# Reading a Helix and a Lysine: Nanobody Contacts on a Bacterial Cyclase-Family Protein

A single glutamate on a helix gives this binding site much of its character. It offers a negative charge and hydrogen-bonding oxygens in the midst of alanine, leucine and other uncharged neighbors, so a loop that settles there must satisfy a polar group while also covering greasy surface. The protein is a polyketide cyclase/dehydrase/lipid transport protein from *Edaphobacter modestus*, and the sequence studied may be one domain of it.

Target sequence: MIRRTCAVLLAAAIFGMNGHAQVPTHQGLTFNGDGALRNNQIHWPKGFEPEQADLFAHNEIDIRAGCETAFSNLVDAEAWPSWYSNSKDVKVLNTPDHRLRKKARISWETFGFHIESRVWEFESSSRLGWFGDGKDLHAYHTFLLTKAPEGCHVVTEEVVKGPGAIQFREQQPNAMHEGHQLWLTTLRDRSEKH

The binder was a nanobody, a single antibody domain that makes its contacts largely through loops called CDRs. Its residues are numbered sequentially along the chain shown, not by an antibody scheme.

Starting binder sequence: QVQLQESGGGLVMTGGSLRLSCAVSGRTFSNYVIAWFRQAPGKEREFVSGMRWKKGTTYSADSVKDRFTISRDKTKNTVYLQMNSLKPEDTAVYYCAAGLIFKPSMVSESGRYHYWGQGTQVTVSS

Structure prediction before any mutation:
């Protein structure tokens, strides 16, 4: 369709700091229009903008604990399997304390995929984002933590690209959203008990 | 959140039958498996049988597959475990659990299940 091509090209040529571009619809690239809910304060690396996604998810939760507490639980990645059951064999490969920081590398399993990840964005208590590579797929996954009146609001979004992403979307279209909602729910539960 | 409540446990003679129920409430997801695990005194918790909530695909441990049948009633949001030809070694606390399971090989791994009921006792007497 000529209109879709023109719209995509115009969106790609226009950047704004708070700009909001429509994610090309394929039901929001899973689960009930997740693309329409994308947060406009997330920083996407070149080539991983949501407009280029083969699979996209948006999830959010309110946590009655400080953002520093929620962030601390996220950076303690080798402990994820003890509270987030969709993670397994998490190893932080290149930090002396095995916690995440900028350029940290992670070897782990999620959704039944083996993933090699590397942290690209790290702002203590506010932003954590990493690239992930698996079988025929490449991803950028990010967390945005914002102070809220009674604690912390957490958004997590992920762009996945490649034939593996398309296959995952087609075979299990709700899986990424459902898994990430479990992650946020379990993050909340862990963070509120500290 | 998913909440699970087991019922139907009790005392039964060897060779008898019992049906366990697991009432499922709260938010459910298409990739959830609802499963039964059991734990006898002094033993590790072990997988018994499970069912994909939406699709209905079932899984059973080899030790029970000829005697136990898992089923569901979607109108009551309830999963059942029909246990026939019961043996004393079936004596255990039976737990209902829910987890996001993406491959069949993961269905028996208890660490994949985040939500758990409180358990119901099954005792099989001689």

The glutamate is the target's Glu178. In the starting model, Phe29, Ser30 and Asn31 of the binder's CDR1 met it, while CDR3 reached from the target's Leu182, on the same helix, to the loops holding its Lys88 and Gly112. Structures and binding effects alike were computed, the latter from a prediction model's scoring of the interface; nothing was measured. Below, "the parent" is always the best design so far.

## CDR3 across Lys88, Gly112 and the helix

The first variant carried a substitution late in CDR3, Gly111 to Asp. According to the prediction, it made the binder better at holding the target. The glycine, which has no side chain, had only grazed the target's Ser85. Asp111 formed a salt bridge with the target's Lys88, and the gain probably reflects this pairing of opposite charges. Asp111 was carried forward.

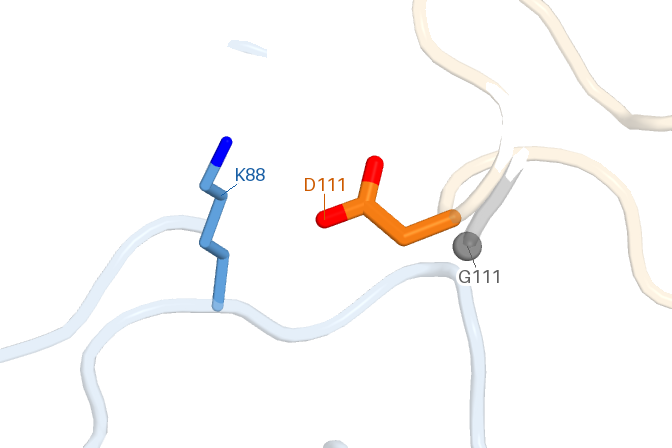
Gly111 to Asp in the binder, with the old residue in gray, the new side chain in orange and the target's Lys88 in blue. Here and below, any dashes link polar atoms that lie close in one sampled model; some don't hold up in repeat predictions, and the text doesn't count them.

The next variant changed the middle of CDR3, Met106 to Gln. Set against the parent, it was predicted to bind more weakly. Met106 had packed against the target's Gly112, whereas Gln106 made just glancing contact with Gly112 and the target's Glu109. A likely reason is that a polar amide is a poorer packing partner than methionine's hydrophobic chain. Met106 was kept.

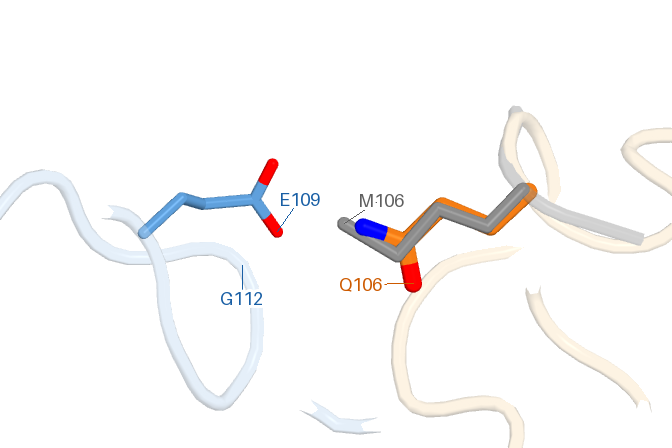
Met106 to Gln in the binder, beside the target's Glu109 and Gly112.

Two CDR3 substitutions then came together, Leu100 to Val and Phe102 to Tyr. The pair was predicted to reduce affinity for the target by a wide margin. In the parent, Leu100 packed on the target's Glu178 and Leu182. Phe102 packed on its Asn86, Phe111 and Ala175, with a backbone hydrogen bond to Gln172. The variant gave no reliable model, so its own contacts cannot be described. Valine is smaller than leucine and tyrosine adds a polar hydroxyl, and either change may have disturbed the packing; the pair does not show which mattered more. Both original residues stayed.

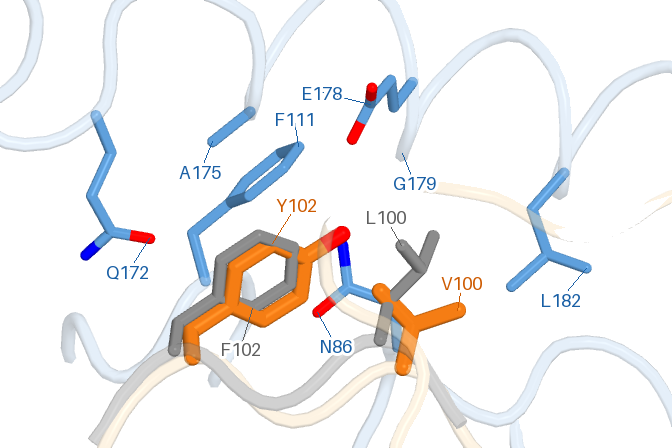
Leu100 to Val and Phe102 to Tyr in the binder, near the target's Asn86, Phe111, Ala175 and Leu182.

## CDR1 against Glu178

Attention passed to CDR1 with the substitution Ser30 to Asp. One would expect this variant to bind the target about as tightly as the parent. Ser30 had hydrogen-bonded to the target's Glu178 through both backbone and side chain. Asp30 kept the backbone bond but placed a second negative charge near the glutamate. Like charges repel, so a loss might have been anticipated, and the contacts do not explain why none was predicted. The parent, with Ser30, was retained.

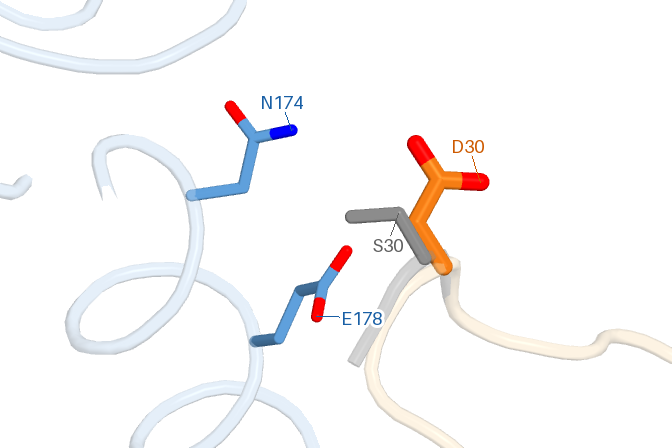
Ser30 to Asp in the binder, near the target's Asn174 and Glu178.

The following variant joined a CDR1 substitution, Asn31 to Leu, to one in CDR3, Met106 to Pro. Carrying both, the modelled complex appeared far less stable than the parent. Asn31 had made backbone and side-chain hydrogen bonds to the target's Glu178. Leu31 packed on Glu178 and Asn174 but made neither bond, and Pro106 had no lasting contact with the target. Nearby, Phe29 lost its packing and Ser30 its backbone bond to Glu178. New contacts from Thr28 to Glu178, and from Ser105 to the target's Glu109, evidently did not compensate. Leucine's side chain cannot hydrogen-bond, which probably contributed, although the proline may have done harm too. Neither substitution was adopted.

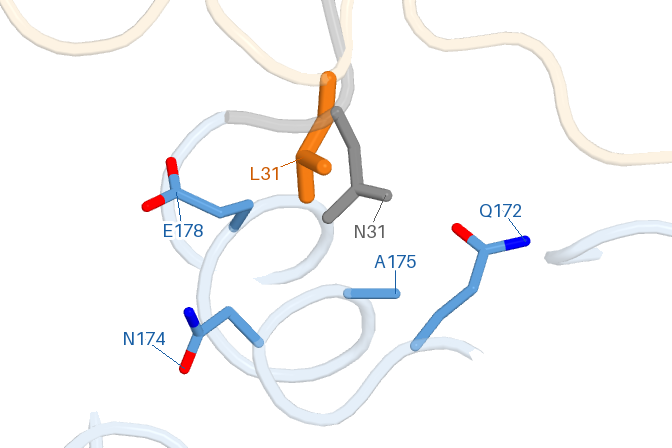
Asn31 to Leu in the binder, near the target's Gln172, Asn174, Ala175 and Glu178.

Phe29 to Asn, in CDR1, was next combined with Tyr115 to His, at the end of CDR3. Against the parent, this variant lost heavily on predicted affinity. Phe29 had packed on the target's Glu178 and Gln181; Asn29 kept only the first of these. Tyr115 had lightly touched Leu182 and Thr185, and His115 made no steady contact. Asn31 also lost its packing on Glu178. Asparagine is smaller and more polar than phenylalanine, so it probably covers this surface less well, but the share owed to His115 is unknown. The parent was unchanged.

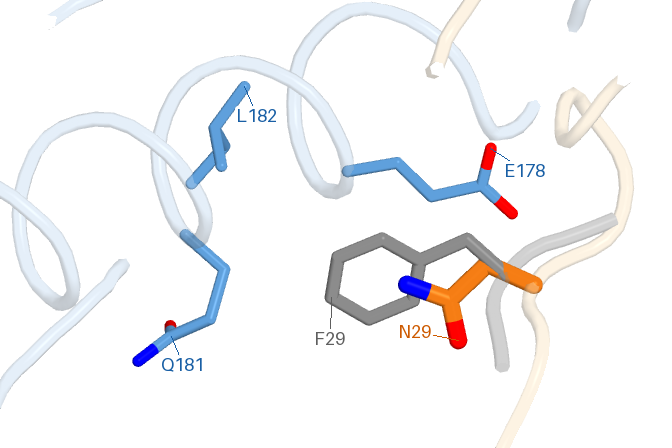
Phe29 to Asn in the binder, near the target's Glu178, Gln181 and Leu182.

## Aromatic and charged positions in both loops

Another variant altered both loops, with Phe29 to Trp in CDR1 and Asp111 to Phe in CDR3. According to the prediction, the two together made the binder much worse at holding the target. The parent's Phe29 packed along the helix at Glu178 and Gln181, and its Asp111 paired with the target's Lys88. No trustworthy arrangement emerged for the variant. Phenylalanine has no charge to offer Lys88, a plausible source of trouble, while tryptophan's extra bulk may have added to it. Phe29 and Asp111 remained.

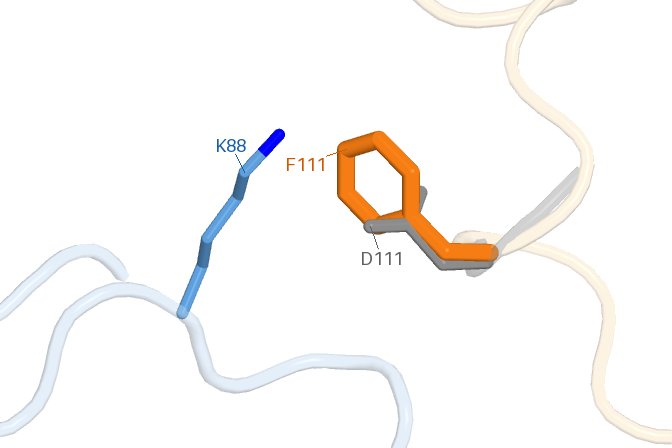
Asp111 to Phe in the binder, laid onto the earlier design's pose beside the target's Lys88.

Leu100 to Met and Arg112 to Tyr, both in CDR3, made up the next variant. Compared with the parent, it was predicted to bind more weakly. Met100 still packed on the target's Glu178 and Leu182, as Leu100 had. Arg112 had formed a salt bridge with the target's Glu109, despite lying near the like-charged Lys88. Tyr112 instead packed on both residues and hydrogen-bonded to Glu109. Packing by Phe29 on Gln181, Asn31 on Glu178 and Met106 on Gly112 also disappeared. Exchanging a charged partner for a neutral one may have weakened the hold on Glu109, though the methionine cannot be cleared. Leu100 and Arg112 were kept.

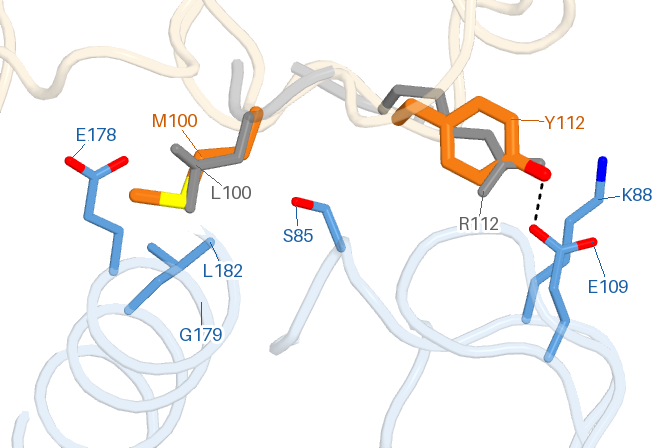
Leu100 to Met and Arg112 to Tyr in the binder, near the target's Lys88, Glu109, Glu178 and Leu182.

A further CDR3 pair was Phe102 to Val with Glu109 to Trp, the latter in the binder's own Glu109. Together these substitutions were predicted to reduce affinity for the target severely. Phe102 had packed among the target's Asn86, Phe111 and Ala175, and the binder's Glu109 had formed a salt bridge with Lys88. The variant could not be modelled dependably. Valine is much smaller than phenylalanine and tryptophan carries no charge, so both contacts were probably compromised, in proportions the pair cannot reveal. The parent stood.

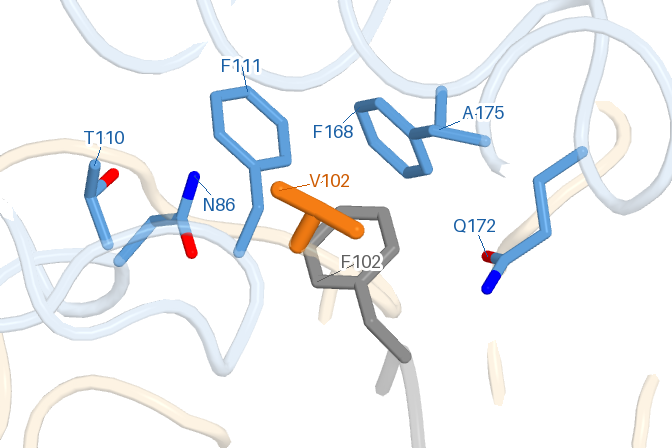
Phe102 to Val in the binder, laid onto the earlier design's pose near the target's Asn86, Phe111, Gln172 and Ala175.

Lys103 to Asn and Asp111 to Tyr, again in CDR3, were then tried together. One would expect this variant to bind the target far more weakly than the parent. The side chain of Lys103 had hydrogen-bonded to the backbone of the target's Gly112 and packed against it, while Asp111 had paired with Lys88. The variant's own placement was too uncertain to interpret. Asparagine is shorter than lysine, and tyrosine lacks aspartate's charge; either could underlie the loss. Both parental residues were retained.

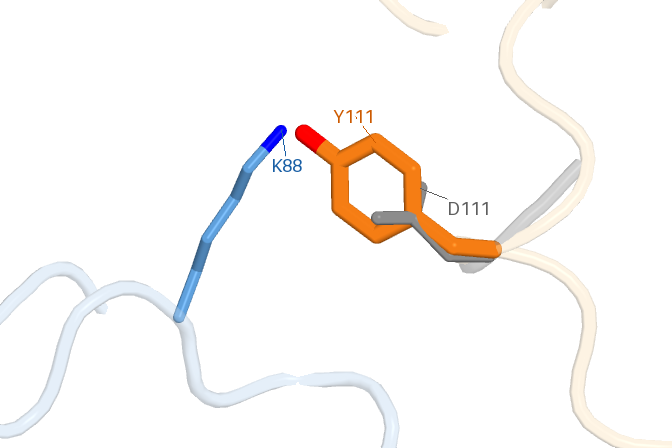
Asp111 to Tyr in the binder, laid onto the earlier design's pose beside the target's Lys88.

Next to Asp111, the substitution Ser110 to Pro was examined by itself. Carrying it, the modelled complex appeared about as stable as the parent. Neither Ser110 nor Pro110 made steady contact with the target, yet the neighboring salt bridge from Asp111 to Lys88 was absent from the variant's model. The contacts do not explain why losing it carried no predicted cost, and this tempers how much of Asp111's benefit can be assigned to that one bond. Ser110 stayed.

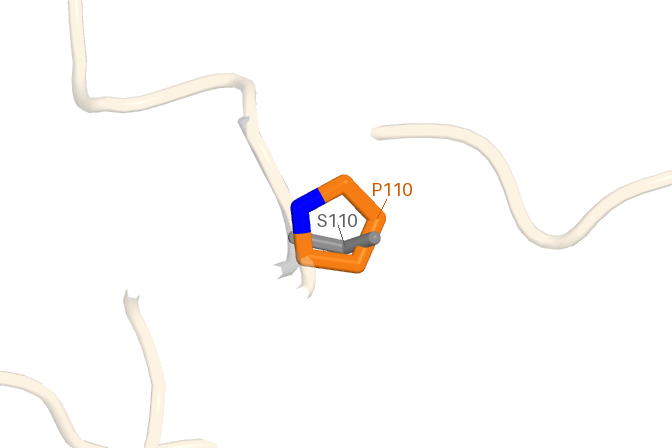
Ser110 to Pro in the binder, at a position with no target residue close enough to be drawn.

## CDR1 and CDR3 along the helix

In CDR1, Asn31 to Lys was tested alone. Against the parent, the variant lost on predicted affinity, and by a large margin. Asn31 had packed on the target's Glu178 and hydrogen-bonded to it through both backbone and side chain. No dependable pose was obtained for Lys31. Opposite charges would ordinarily attract here, so charge does not account for the loss; lysine's greater length may simply fit poorly where the compact asparagine sat. Asn31 was kept.

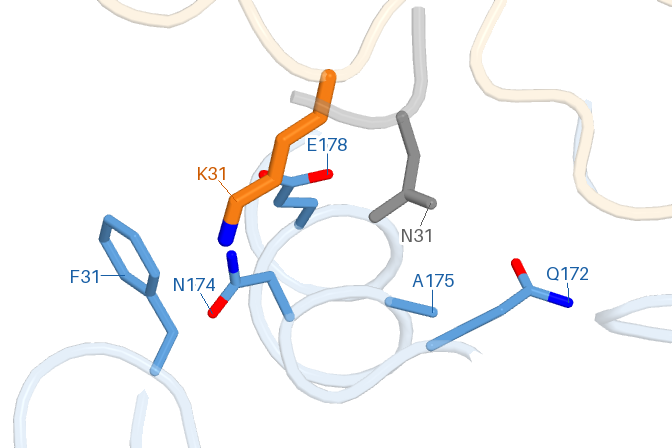
Asn31 to Lys in the binder, laid onto the earlier design's pose near the target's Asn174, Ala175 and Glu178.

Arg27 to Lys in CDR1 was paired with Leu100 to Phe in CDR3. According to the prediction, the combination made the binder much worse at holding the target. Arg27 had merely brushed the target's Gln181, whereas Leu100 had packed on Glu178 and Leu182. The variant again lacked a reliable pose. Lysine preserves arginine's positive charge, so the bulkier, aromatic Phe100 is the likelier culprit, but the pair does not prove it. Neither substitution was taken up.

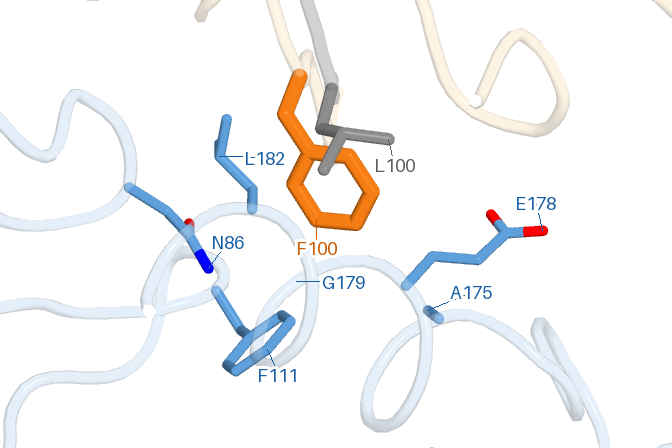
Leu100 to Phe in the binder, near the target's Phe111, Ala175, Glu178 and Leu182.

Ser30 to Asp then returned, this time accompanied by Tyr32 to Leu, also in CDR1. Compared with the parent, this variant was predicted to bind more tightly. Asp30 now hydrogen-bonded to and packed on the target's Asn174, kept its backbone bond to Glu178, and still lay near that residue's like charge. Phe29 lost its packing on Gln181, and Asn31 its packing on Glu178. Residue 32 had no steady contact as either tyrosine or leucine. Since Asp30 alone had been neutral, the gain seems to need Leu32, perhaps through an indirect effect on the loop that the contacts do not show. Both substitutions were carried forward with Asp111.

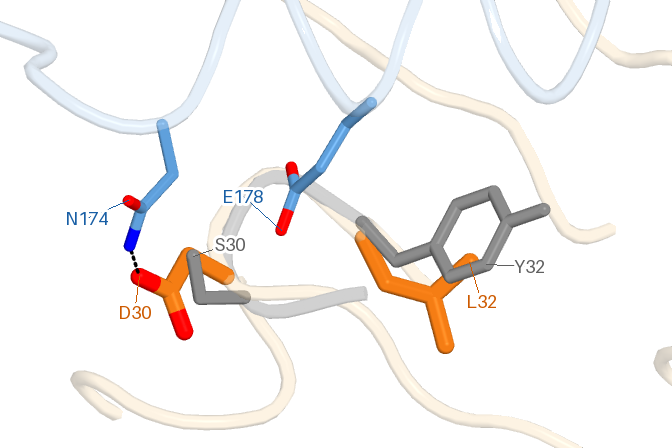
Ser30 to Asp and Tyr32 to Leu in the binder, near the target's Asn174 and Glu178.

## Polar contacts at Gly112, Lys88 and Asn174

Lys103 to Met tested that CDR3 position on its own. The substitution was predicted to reduce affinity for the target. Lys103 had packed on the target's Gly112 and hydrogen-bonded to its backbone; Met103 only skimmed Gly112, Phe111 and Gln172. Arg112 gained a backbone hydrogen bond to Ser85 and packing on Lys88, evidently not enough to compensate. Methionine's side chain cannot replace lysine's hydrogen bond, which probably explains the loss. Lys103 remained.

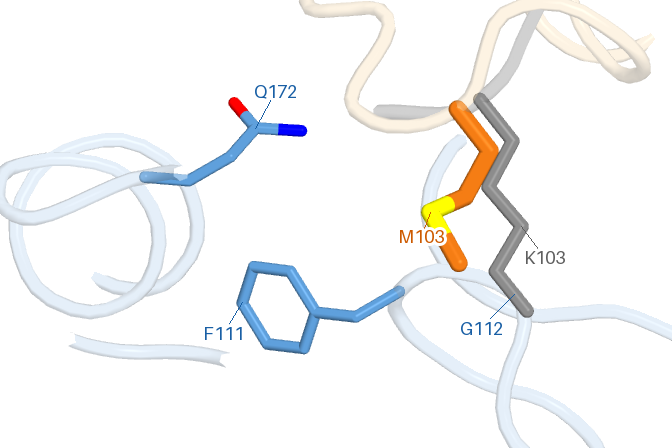
Lys103 to Met in the binder, near the target's Phe111, Gly112 and Gln172.

The binder's Glu109 to Gln and Arg112 to Gln were introduced together. One would expect this variant to bind the target far more weakly than the parent. The binder's Glu109 had paired with the target's Lys88, and Arg112 with the target's Glu109. The variant could not be placed with confidence. Glutamine is polar but uncharged, so neither salt bridge could be retained, a probable cause that leaves the two contributions unseparated. Both charged residues were kept.

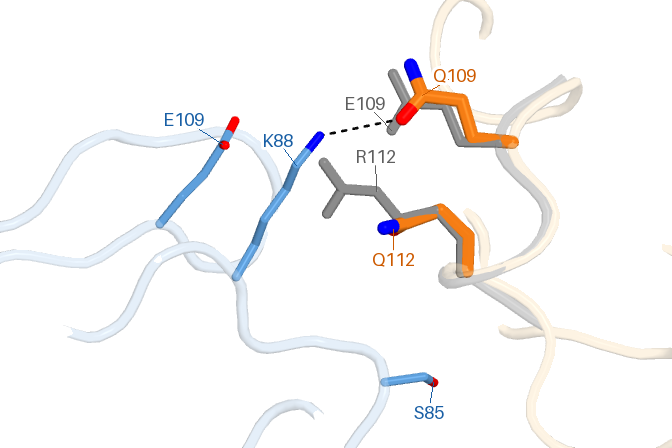
Glu109 to Gln and Arg112 to Gln in the binder, near the target's Ser85, Lys88 and Glu109.

Another variant restored two starting residues, with Asp30 to Ser and Asp111 to Gly, while keeping Leu32. Carrying both, the modelled complex appeared less stable than the parent. Ser30 hydrogen-bonded to the target's Asn174 and Glu178 and kept its backbone bond to Glu178. Gly111 gave up the salt bridge with Lys88 and merely grazed Ser85. Because serine remained well bonded, the missing charge at position 111 is the likelier cause, though the pair leaves this open. The parent was retained.

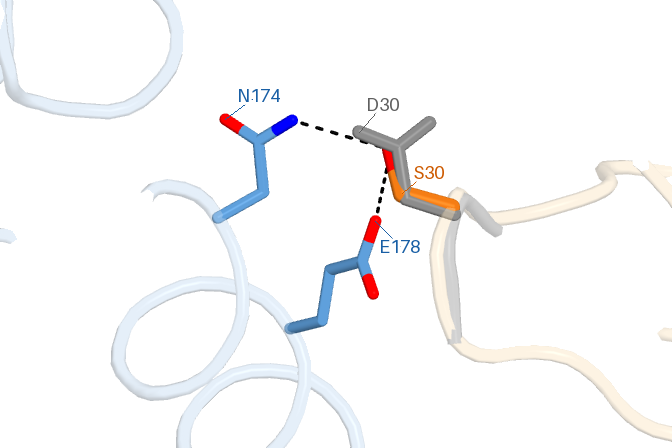
Asp30 to Ser in the binder, near the target's Asn174 and Glu178.

## The best design and what the site asks for

The best design overall carried Ser30 to Asp, Tyr32 to Leu and Gly111 to Asp, and was predicted to bind far better than the starting nanobody.

Final binder sequence: QVQLQESGGGLVMTGGSLRLSCAVSGRTFDNLVIAWFRQAPGKEREFVSGMRWKKGTTYSADSVKDRFTISRDKTKNTVYLQMNSLKPEDTAVYYCAAGLIFKPSMVSESDRYHYWGQGTQVTVSS

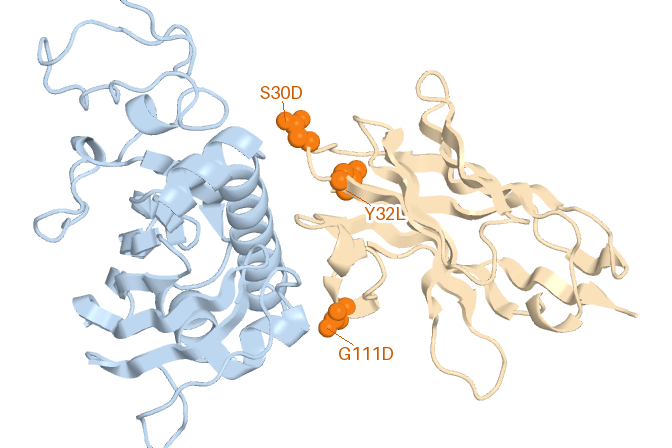
The whole final complex, with the target in pale blue, the binder in pale orange and the side chains that differ from the start as orange spheres.

For the helix around Glu178, the predictions favored a compact, hydrogen-bonding asparagine at binder position 31; lysine alone was strongly disfavored, and leucine fared badly in a pair. Phenylalanine at 29 and leucine at 100 supplied hydrophobic cover, and every replacement tried there accompanied a loss, always alongside another change. Aspartate at 30 was favored only together with Leu32.

Around Lys88, the predictions favored acidic side chains at binder positions 109 and 111. Neutral replacements came with losses, but always in pairs, and the Ser110 to Pro result cautions against crediting one salt bridge with everything. Arginine at 112 suited the target's Glu109, with the same reservation about paired changes.

Near Gly112, lysine at 103 and methionine at 106 were each supported by a single substitution that weakened predicted binding. Phenylalanine at 102 appeared to suit the pocket formed by Asn86, Phe111 and Ala175, though it too was tested only in company. What the predictions advise against is removing charge opposite Lys88 or the target's Glu109, placing a long side chain at 31, and resizing the hydrophobic residues that cover the helix.